# Designing a minibinder against a Moraxella M15 peptidase

The target is Peptidase M15 from Moraxella, possibly a single domain of the full protein. Its site combines exposed strands, which carry hydrophobic side chains among polar ones, with neighboring loops rich in glycine, serine and arginine. Every structure and outcome here is a computed prediction, and none comes from a binding experiment.

Target sequence: MNNVKLSNNFWLSELTVSQTAARHGIDNTPSTAELNNLKESCENLWQPVREILGKPMLISSGYRSPTVNARVGGSRTSAHCYGYAIDFTCPSFGTPAEIARFLSKELPKRGILYDQIIMEFGRWVHLSYKAPDGRQRKMIFDIT

Starting design, a 68-residue minibinder: QREFTEIQRRVIRSVRRNLREQGQEDELAFMEEAIEELATDEEFRALEDPSDIRNAVLDLLEELARRQ

Computed backbone of the complex, before any changes:
């Protein structure tokens, strides 16, 4: 799969990163449908968020193929499987809790649509553009 | 009697707390019914990723509220 630039700051390789796939030799290539969803999510959410934070986002999980998703215990309907979700940190900006709180206030002010901003265990932020059914619920949760 | 994993319990507890803090009383009212249904749901019991667990809980709560 050729590495494709999806926006000013995001390449397909960053959005398909998977240590599980690398460790087990699993192909984590999105289909055309998921690639289009990654492009849409990147253009409408992740790139704007990158610009708002002003610092590099370190993605630990983005697109997950069905095989990768099964290996990490994910749901068959995970937004990661659709190309709608990333898990990331931004250490140069702040903690996951600070990032989630900041984005929950800033995204509405700028009219930026999203489905979920979730701080997970104080260790990362889950940021999704759409639910698998296309909803953009603007859900904000902290999982502790 | 089936037991949730620790990760599942932490996510369930966090969802309940967030709904309470946000004043989402309709979804919160269905929390006990959702927990009972999830306890016997083999697909849910197999979930390990916190995001997927959270979504499964929230999706079920939304569905239960809609059945009204």
């Amino acid at each position: 799969m050729n590495n494709v630039k999806l926006s000013n700051n995001f390449w397909l390789s960053e959005l398909t990163v998977s240590q599980t796939a690398a460790r087990h030799g699993i192909d984590n290539t999105p289909s055309t449908a998921e690639l289009n969803n990654l492009k849409e999510s990147c253009e409408n959410l992740w790139q704007p968020v990158r610009e708002i934070l002003g610092k590099p986002m370190l993605i630990s999980s983005g697109y997950r193929s069905p095989t990768v998703n099964a290996r990490v215990g994910g749901s068959r309907t995970s937004a990661h499987c659709y190309g709608y979700a990333i898990d990331f940190t931004c250490p140069s900006f702040g903690t996951p809790a600070e990032i989630a709180r900041f984005l929950s206030k800033e995204l509405p002010k700028r009219g930026i649509l999203y489905d979920q901003i979730i701080m997970e265990f104080g260790r990362w932020v889950h940021l999704s553009y759409k639910a698998p059914d296309g909803r953009q619920r603007k859900m904000i949760f902290d999982i502790t | 009697q089936r037991e949730f994993t620790e990760i599942q319990r932490r996510v369930i507890r966090s969802v309940r707390r967030n709904l309470r803090e946000q004043g989402q009383e309709d979804e919160l009212a269905f929390m006990e019914e959702a927990i009972e249904e999830l306890a016997t749901d083999e697909e849910f019991r197999a979930l390990e990723d916190p995001s997927d667990i959270r979504n499964a809980v929230l999706d079920l709560l939304e569905e239960l509220a809609r059945r009204q």

The binder's first helix lies along the target's C-terminal stretch, from Ile140 to Thr144. Its third helix faces the strands bearing the target's Gln116, Glu120 and His126, and the loop leading into that helix meets the target's Gly73 to Arg76. Each candidate is compared with the template, the best design up to that point, from which it is made. Replacements always refer to the binder.

## 1. D49T and P50N

The binder's Asp49 forms a salt bridge with the target's Arg64 and a main-chain hydrogen bond with Gly73, while Pro50 rests against the target's Phe121 and Trp124. The candidate ranks far worse and cannot be placed reliably. Losing a charge pair and a nonpolar contact could each matter, but their effects cannot be separated.

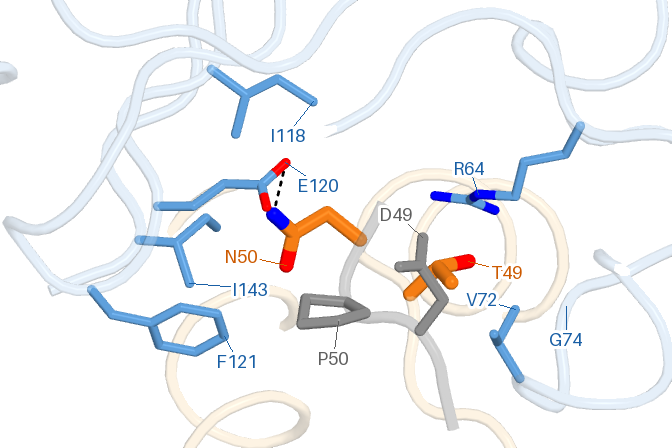
D49T and P50N near the target's Arg64, Glu120 and Phe121, with old side chains gray, new ones orange and target residues blue. Throughout, dashed lines are the polar contacts of just the one model drawn; only those that persist from model to model count as bonds in the text.

## 2. S14L and S51Q

The binder's Ser14 touches the target's Ile143 and hydrogen-bonds to the Thr144 backbone. Ser51 hydrogen-bonds to the target's Glu120 and His126. Together the replacements are expected to reduce affinity sharply, and no dependable complex emerges. Both enlarge a small residue in close contact, though either could be responsible.

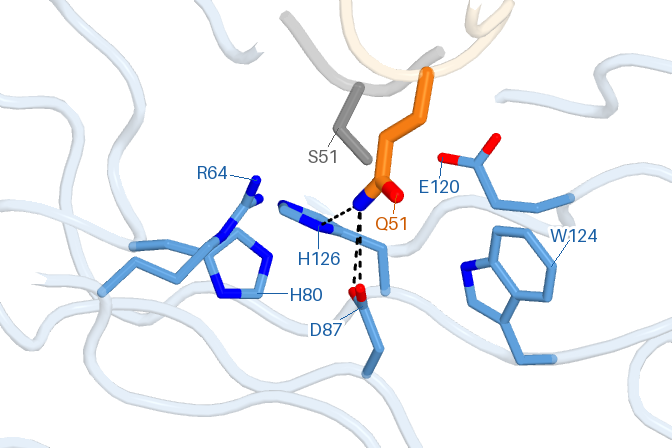
S51Q among the target's Arg64, Asp87, Glu120 and His126.

## 3. S51L and E62H

Ser51 again gives up its hydroxyl, while the binder's Glu62 is salt-bridged to the target's Arg135. This pair is predicted to be severely damaging, leaving the binding mode uncertain. Leucine may suit the polar surroundings poorly, and histidine cannot supply glutamate's negative charge.

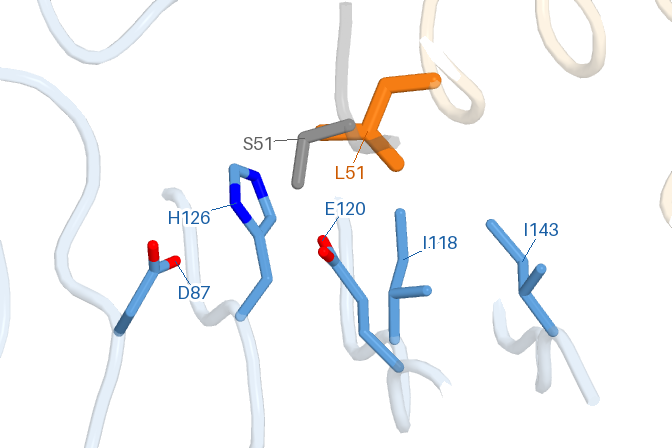
S51L beside the target's Ile118, Glu120 and His126.

## 4. R10Y

The binder's Arg10 lies against the target's Phe121 and hydrogen-bonds to the backbone of Thr144. Tyrosine here ranks much worse, with no trustworthy placement. An aromatic ring probably cannot reproduce arginine's combination of a flexible stem and a hydrogen-bonding tip.

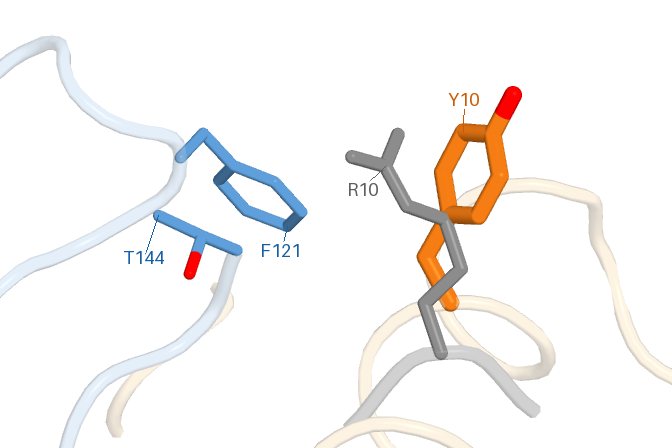
R10Y with the target's Phe121 and Thr144.

## 5. A46H and D59E

Both binder residues are peripheral: Ala46 grazes the target's Gly73, and Asp59 just reaches its Arg135 and Arg137. The candidate is predicted to bind better and becomes the template.

His46 still only grazes Gly73, and Glu59 finds no consistent partner. Elsewhere, the binder's Val11 and Arg54 gain contacts with the target's Ile143 and Met139, respectively, while some polar links disappear. The contacts do not clearly explain the gain.

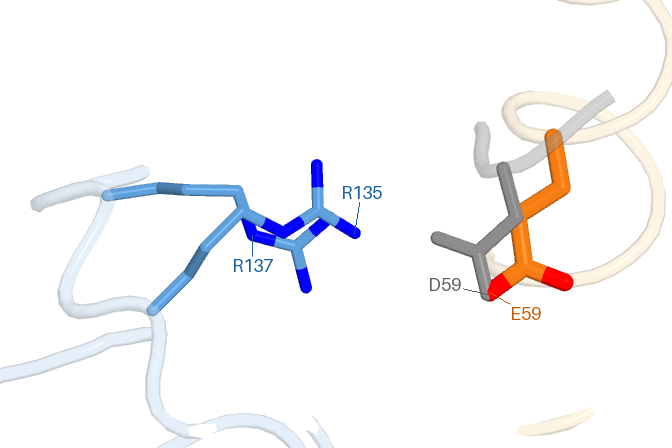
D59E near the target's Arg135 and Arg137.

## 6. S51A

In the new template, Ser51 leans on the target's His126 and makes a backbone hydrogen bond to its Glu120. Alanine is expected to reduce affinity. It keeps the His126 contact but loses the hydrogen bond, suggesting that serine helps seat the helix in this polar patch in a way that small size alone does not.

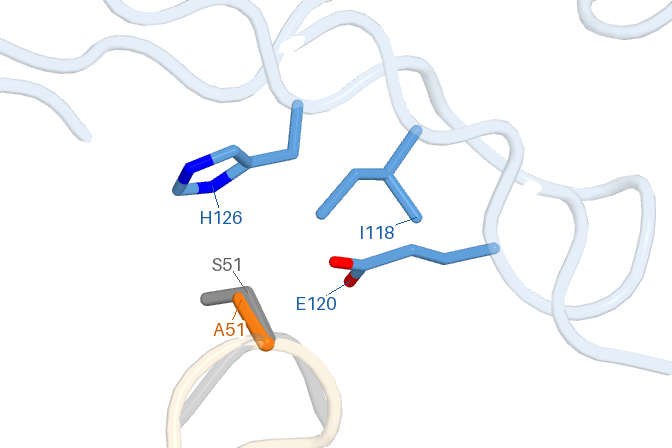
S51A beside the target's Ile118, Glu120 and His126.

## 7. E43D and P50L

The binder's Glu43 pairs with the target's Arg76, and Pro50 now contacts its Glu120 and Phe121. The combination is predicted to bind far worse, and its position on the target is unresolved. Leucine may crowd the start of the third helix, although the shortened acid could also contribute.

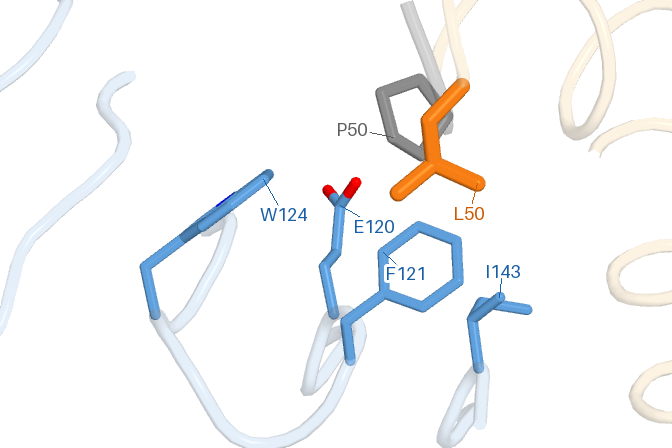
P50L among the target's Glu120, Phe121, Trp124 and Ile143.

## 8. V15R and P50E

The binder's Val15 rests on the target's Phe141, and Pro50 sits against its Glu120 and Phe121. These replacements rank far below the template and yield no reliable arrangement. Both put charge into nonpolar contacts, and the new glutamate could also be repelled by the target's Glu120.

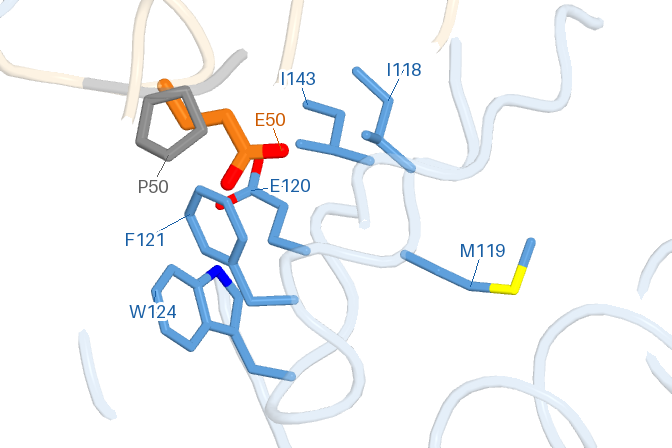
P50E, laid onto the template's pose, near the target's Glu120, Phe121 and Trp124.

## 9. F44I

Phe44, in the binder's loop, has no persistent contact with the target. The candidate ranks worse. Isoleucine makes no lasting contact either, so direct interactions do not explain the loss. The phenyl ring may support the binder's own structure.

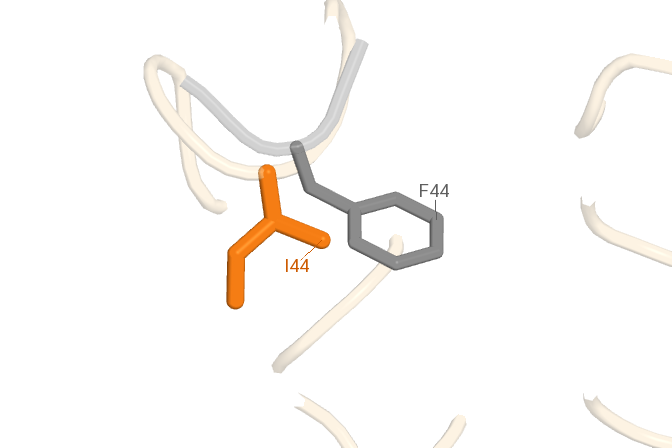
F44I, with no target residue close enough to be drawn.

## 10. R10S

Arg10 still spans the target's Phe121 and the Thr144 backbone. Serine is predicted to be highly damaging. It only brushes those residues, and the hydrogen bond is gone. Taken with tyrosine, this suggests that the position needs both arginine's reach and its polar tip.

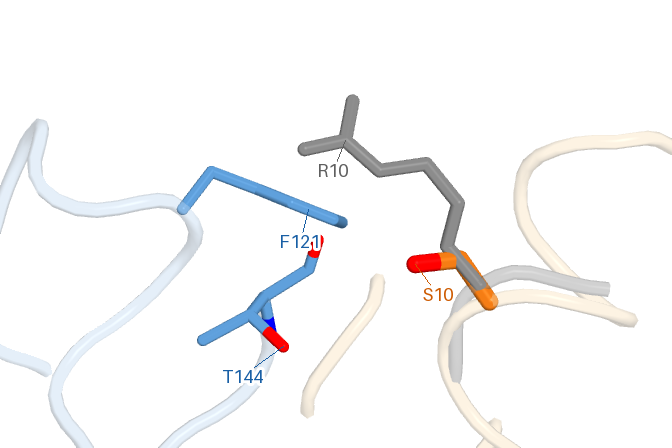
R10S with the target's Phe121 and Thr144.

## 11. S51R and R54Y

The binder's Ser51 contacts the target's Glu120 and His126, while Arg54 lies across its Met139 and Phe141. The candidate is predicted to bind worse.

Arg51 forms salt bridges with the target's Asp87 and Glu120 and hydrogen bonds with His80 and His126, but also approaches the like-charged Arg64. Tyr54 meets the target's Phe141 and Ile143, while the binder's Val11, Val15 and Asn18 lose their packing there. A long residue can evidently fit at position 51, but repulsion or disturbed first-helix packing may outweigh the new interactions.

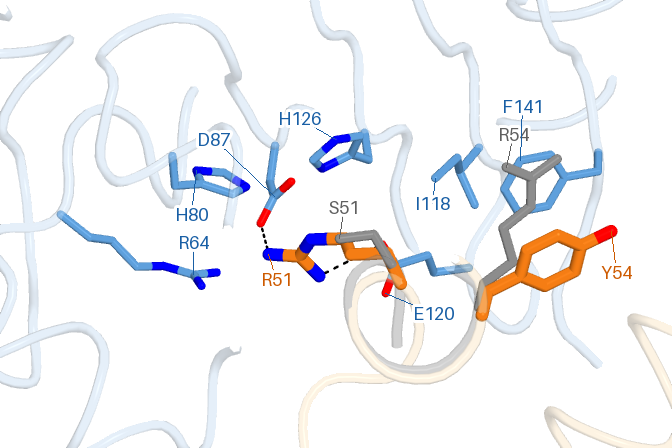
S51R and R54Y with the target's Arg64, Asp87, Glu120, His126 and Phe141.

## 12. N55T

The binder's Asn55 hydrogen-bonds to the target's Gln116. Threonine is expected to reduce affinity. It makes only glancing contact with Gln116, probably because its shorter, branched side chain cannot put a polar group where the amide sat.

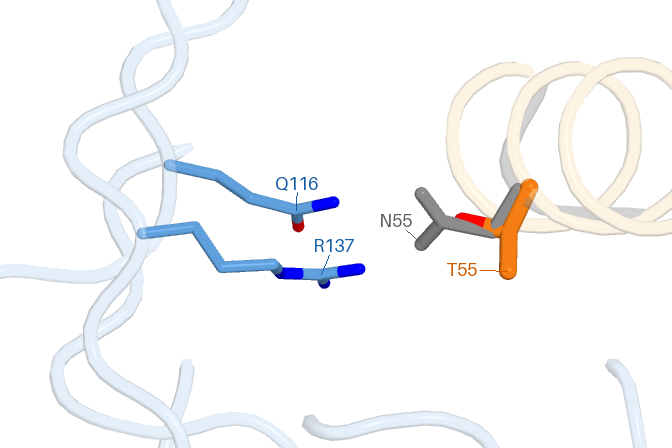
N55T near the target's Gln116 and Arg137.

## 13. P50A and L58V

The binder's Pro50 contacts the target's Glu120 and Phe121, whereas Leu58 only skims its Met139. The pair is predicted to be advantageous and is carried forward as the template.

Ala50 now meets the target's Phe121 and Ile143, and Val58 lightly touches Phe141. The binder's Ile7 also reaches Phe121, and Arg54 trades Met139 for Ile143. Smaller side chains may let the helices settle more closely, though neither replacement can be credited alone.

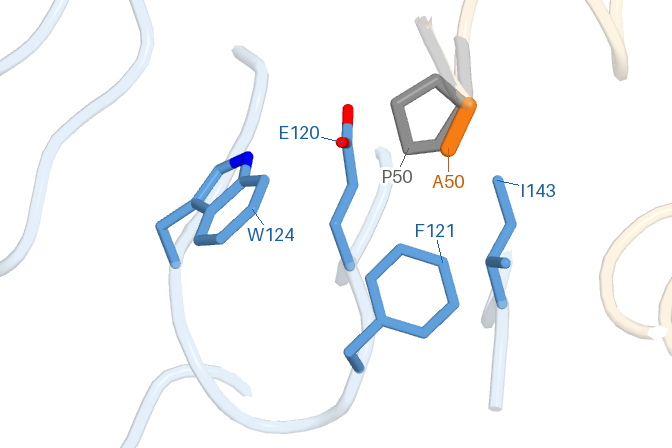
P50A among the target's Glu120, Phe121, Trp124 and Ile143.

## 14. E43L and D52H

The binder's Glu43 is only loosely near the target's Arg76 in this template. Asp52 nestles against the target's Gly74, Ser75 and Ser78, hydrogen-bonding to the Ser75 backbone and to Ser78. The candidate ranks far worse, without a credible docking position. Asp52 is the likelier source of the loss, since histidine would struggle to copy a compact carboxylate's hydrogen bonds.

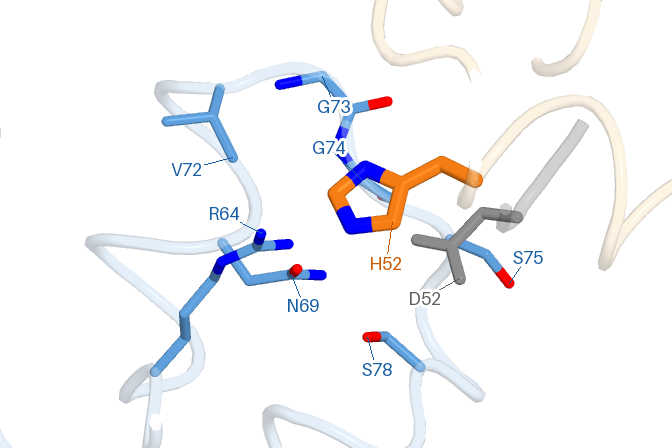
D52H with the target's Arg64, Gly74, Ser75 and Ser78.

## 15. R10L and R17G

The binder's Arg10 engages the target's Phe121 and Thr144, and Arg17 hydrogen-bonds to its Asp142 backbone and Thr144. A large drop in affinity is expected, and the complex is poorly defined. Both side chains lose their hydrogen-bond donors, and glycine may also loosen the helix.

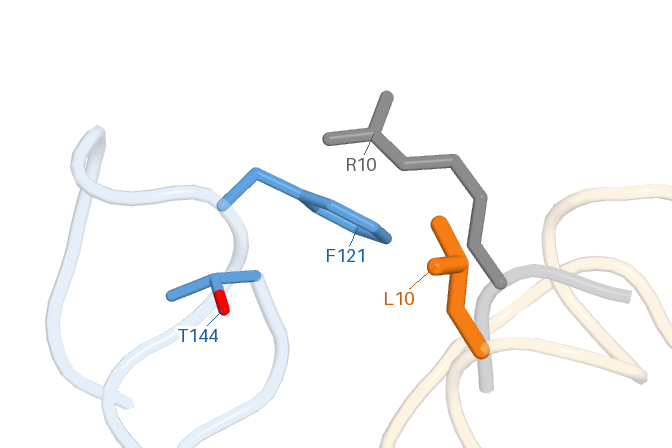
R10L with the target's Phe121 and Thr144.

## 16. R17F

This candidate changes only Arg17, with its hydrogen bonds to the target's Asp142 and Thr144. It is predicted to bind much worse. Phenylalanine makes no sustained contact, and the binder's Ser14 loses touch with the target's Ile143. This polar edge appears to need a donor that a phenyl ring cannot provide.

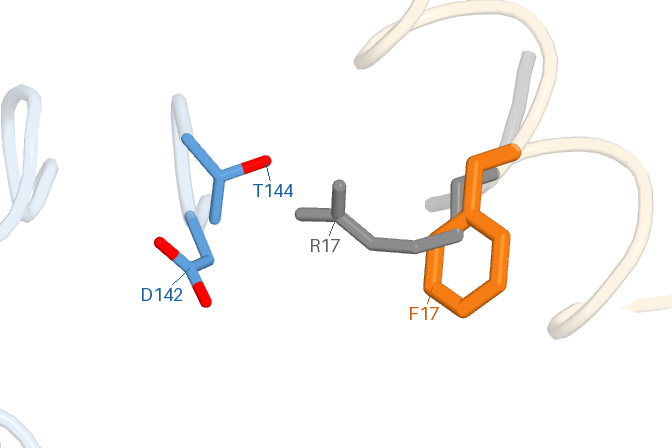
R17F near the target's Asp142 and Thr144.

## 17. R10W and L47N

Arg10 bridges the target's Phe121 and Thr144, and the binder's Leu47 covers the target's Ser75. The two replacements are predicted to be very damaging, with no convincing placement. This fits the earlier losses at position 10, but leaves the effect of Asn47 unknown.

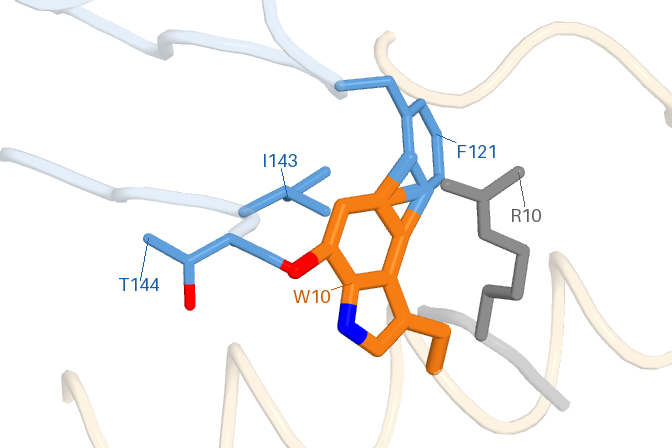
R10W with the target's Phe121, Ile143 and Thr144.

## 18. R54L

The binder's Arg54 now lies against the target's Phe141 and Ile143. Leucine is expected to enhance affinity greatly, and this candidate becomes the template.

Leu54 keeps both contacts and adds the target's Ile118. Elsewhere, the binder's Leu19 reaches Phe141, Ser51 hydrogen-bonds to His126 and Asp52 pairs with Arg64, although Ala50 loses Ile143. Leucine probably fills this hydrophobic patch without the cost of burying a charge.

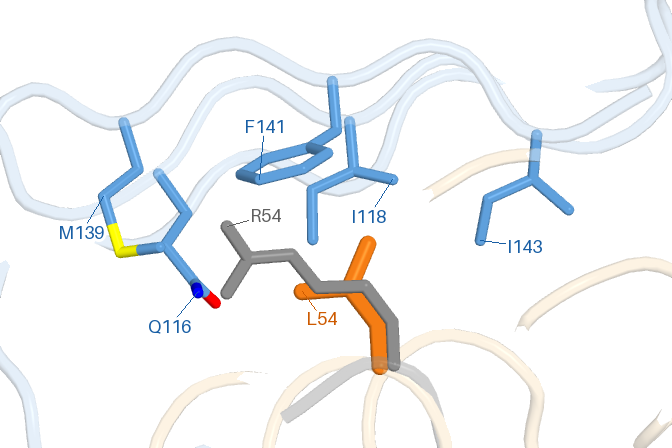
R54L among the target's Ile118, Met139, Phe141 and Ile143.

## 19. E43M

In this template, the binder's Glu43 forms a salt bridge with the target's Arg76. Methionine is predicted to be tolerated, ranking about the same, so the template is retained. Met43 has no stable partner, and the hydrogen bond from the binder's Ser51 to the target's His126 also disappears. The salt bridge, which comes and goes between templates, seems to contribute little.

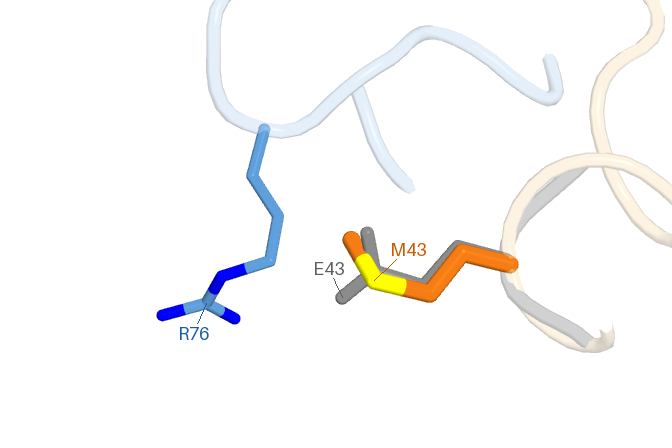
E43M near the target's Arg76.

## What the predictions favor

The best design is candidate 18, carrying A46H, P50A, R54L, L58V and D59E. It ranks far better than the starting design, and its interface is predicted with confidence.

Final sequence: QREFTEIQRRVIRSVRRNLREQGQEDELAFMEEAIEELATDEEFRHLEDASDILNAVVELLEELARRQ

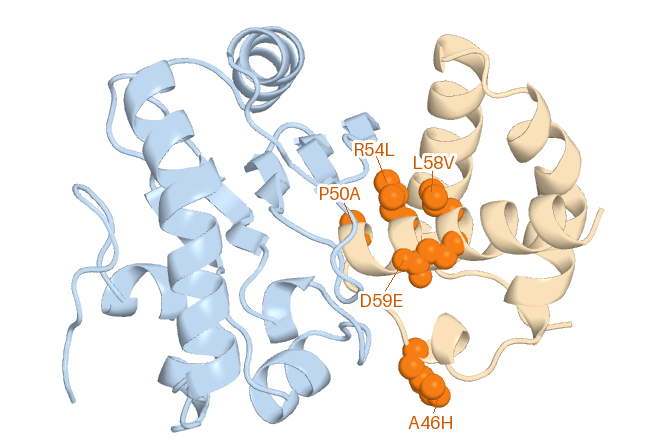
The final complex, with the target pale blue, the binder pale orange and side chains that differ from the start as orange spheres.

The predictions favor nonpolar cover for the target's Ile118, Phe141 and Ile143. Leucine at binder position 54 is the clearest gain, with Val11, Val15, Leu19 and Val58 around it. Alanine suits position 50, against the target's Phe121, whereas asparagine, leucine and glutamate there all rank poorly, though every one was tried with a second replacement.

Around this patch, the target appears to want well-placed polar groups. Single replacements support the binder's Arg10 and Arg17 along the target's C-terminus, Ser51 beside His126, and Asn55 at Gln116. Paired replacements suggest, less firmly, keeping the binder's Asp49 and Asp52 by the target's Arg64 and glycine-serine loop. The binder's Glu59 and Glu62 pair with the target's Arg137 and Arg135 in the final model, but their individual value is untested, and Glu43 looks dispensable.

The changes to avoid are aromatic or short substitutes for the first-helix arginines at positions 10 and 17, charge in the hydrophobic patch, and loss of the binder's Ser51 hydroxyl or Asn55 amide. Its Phe44 is also worth keeping, despite having no lasting contact with the target.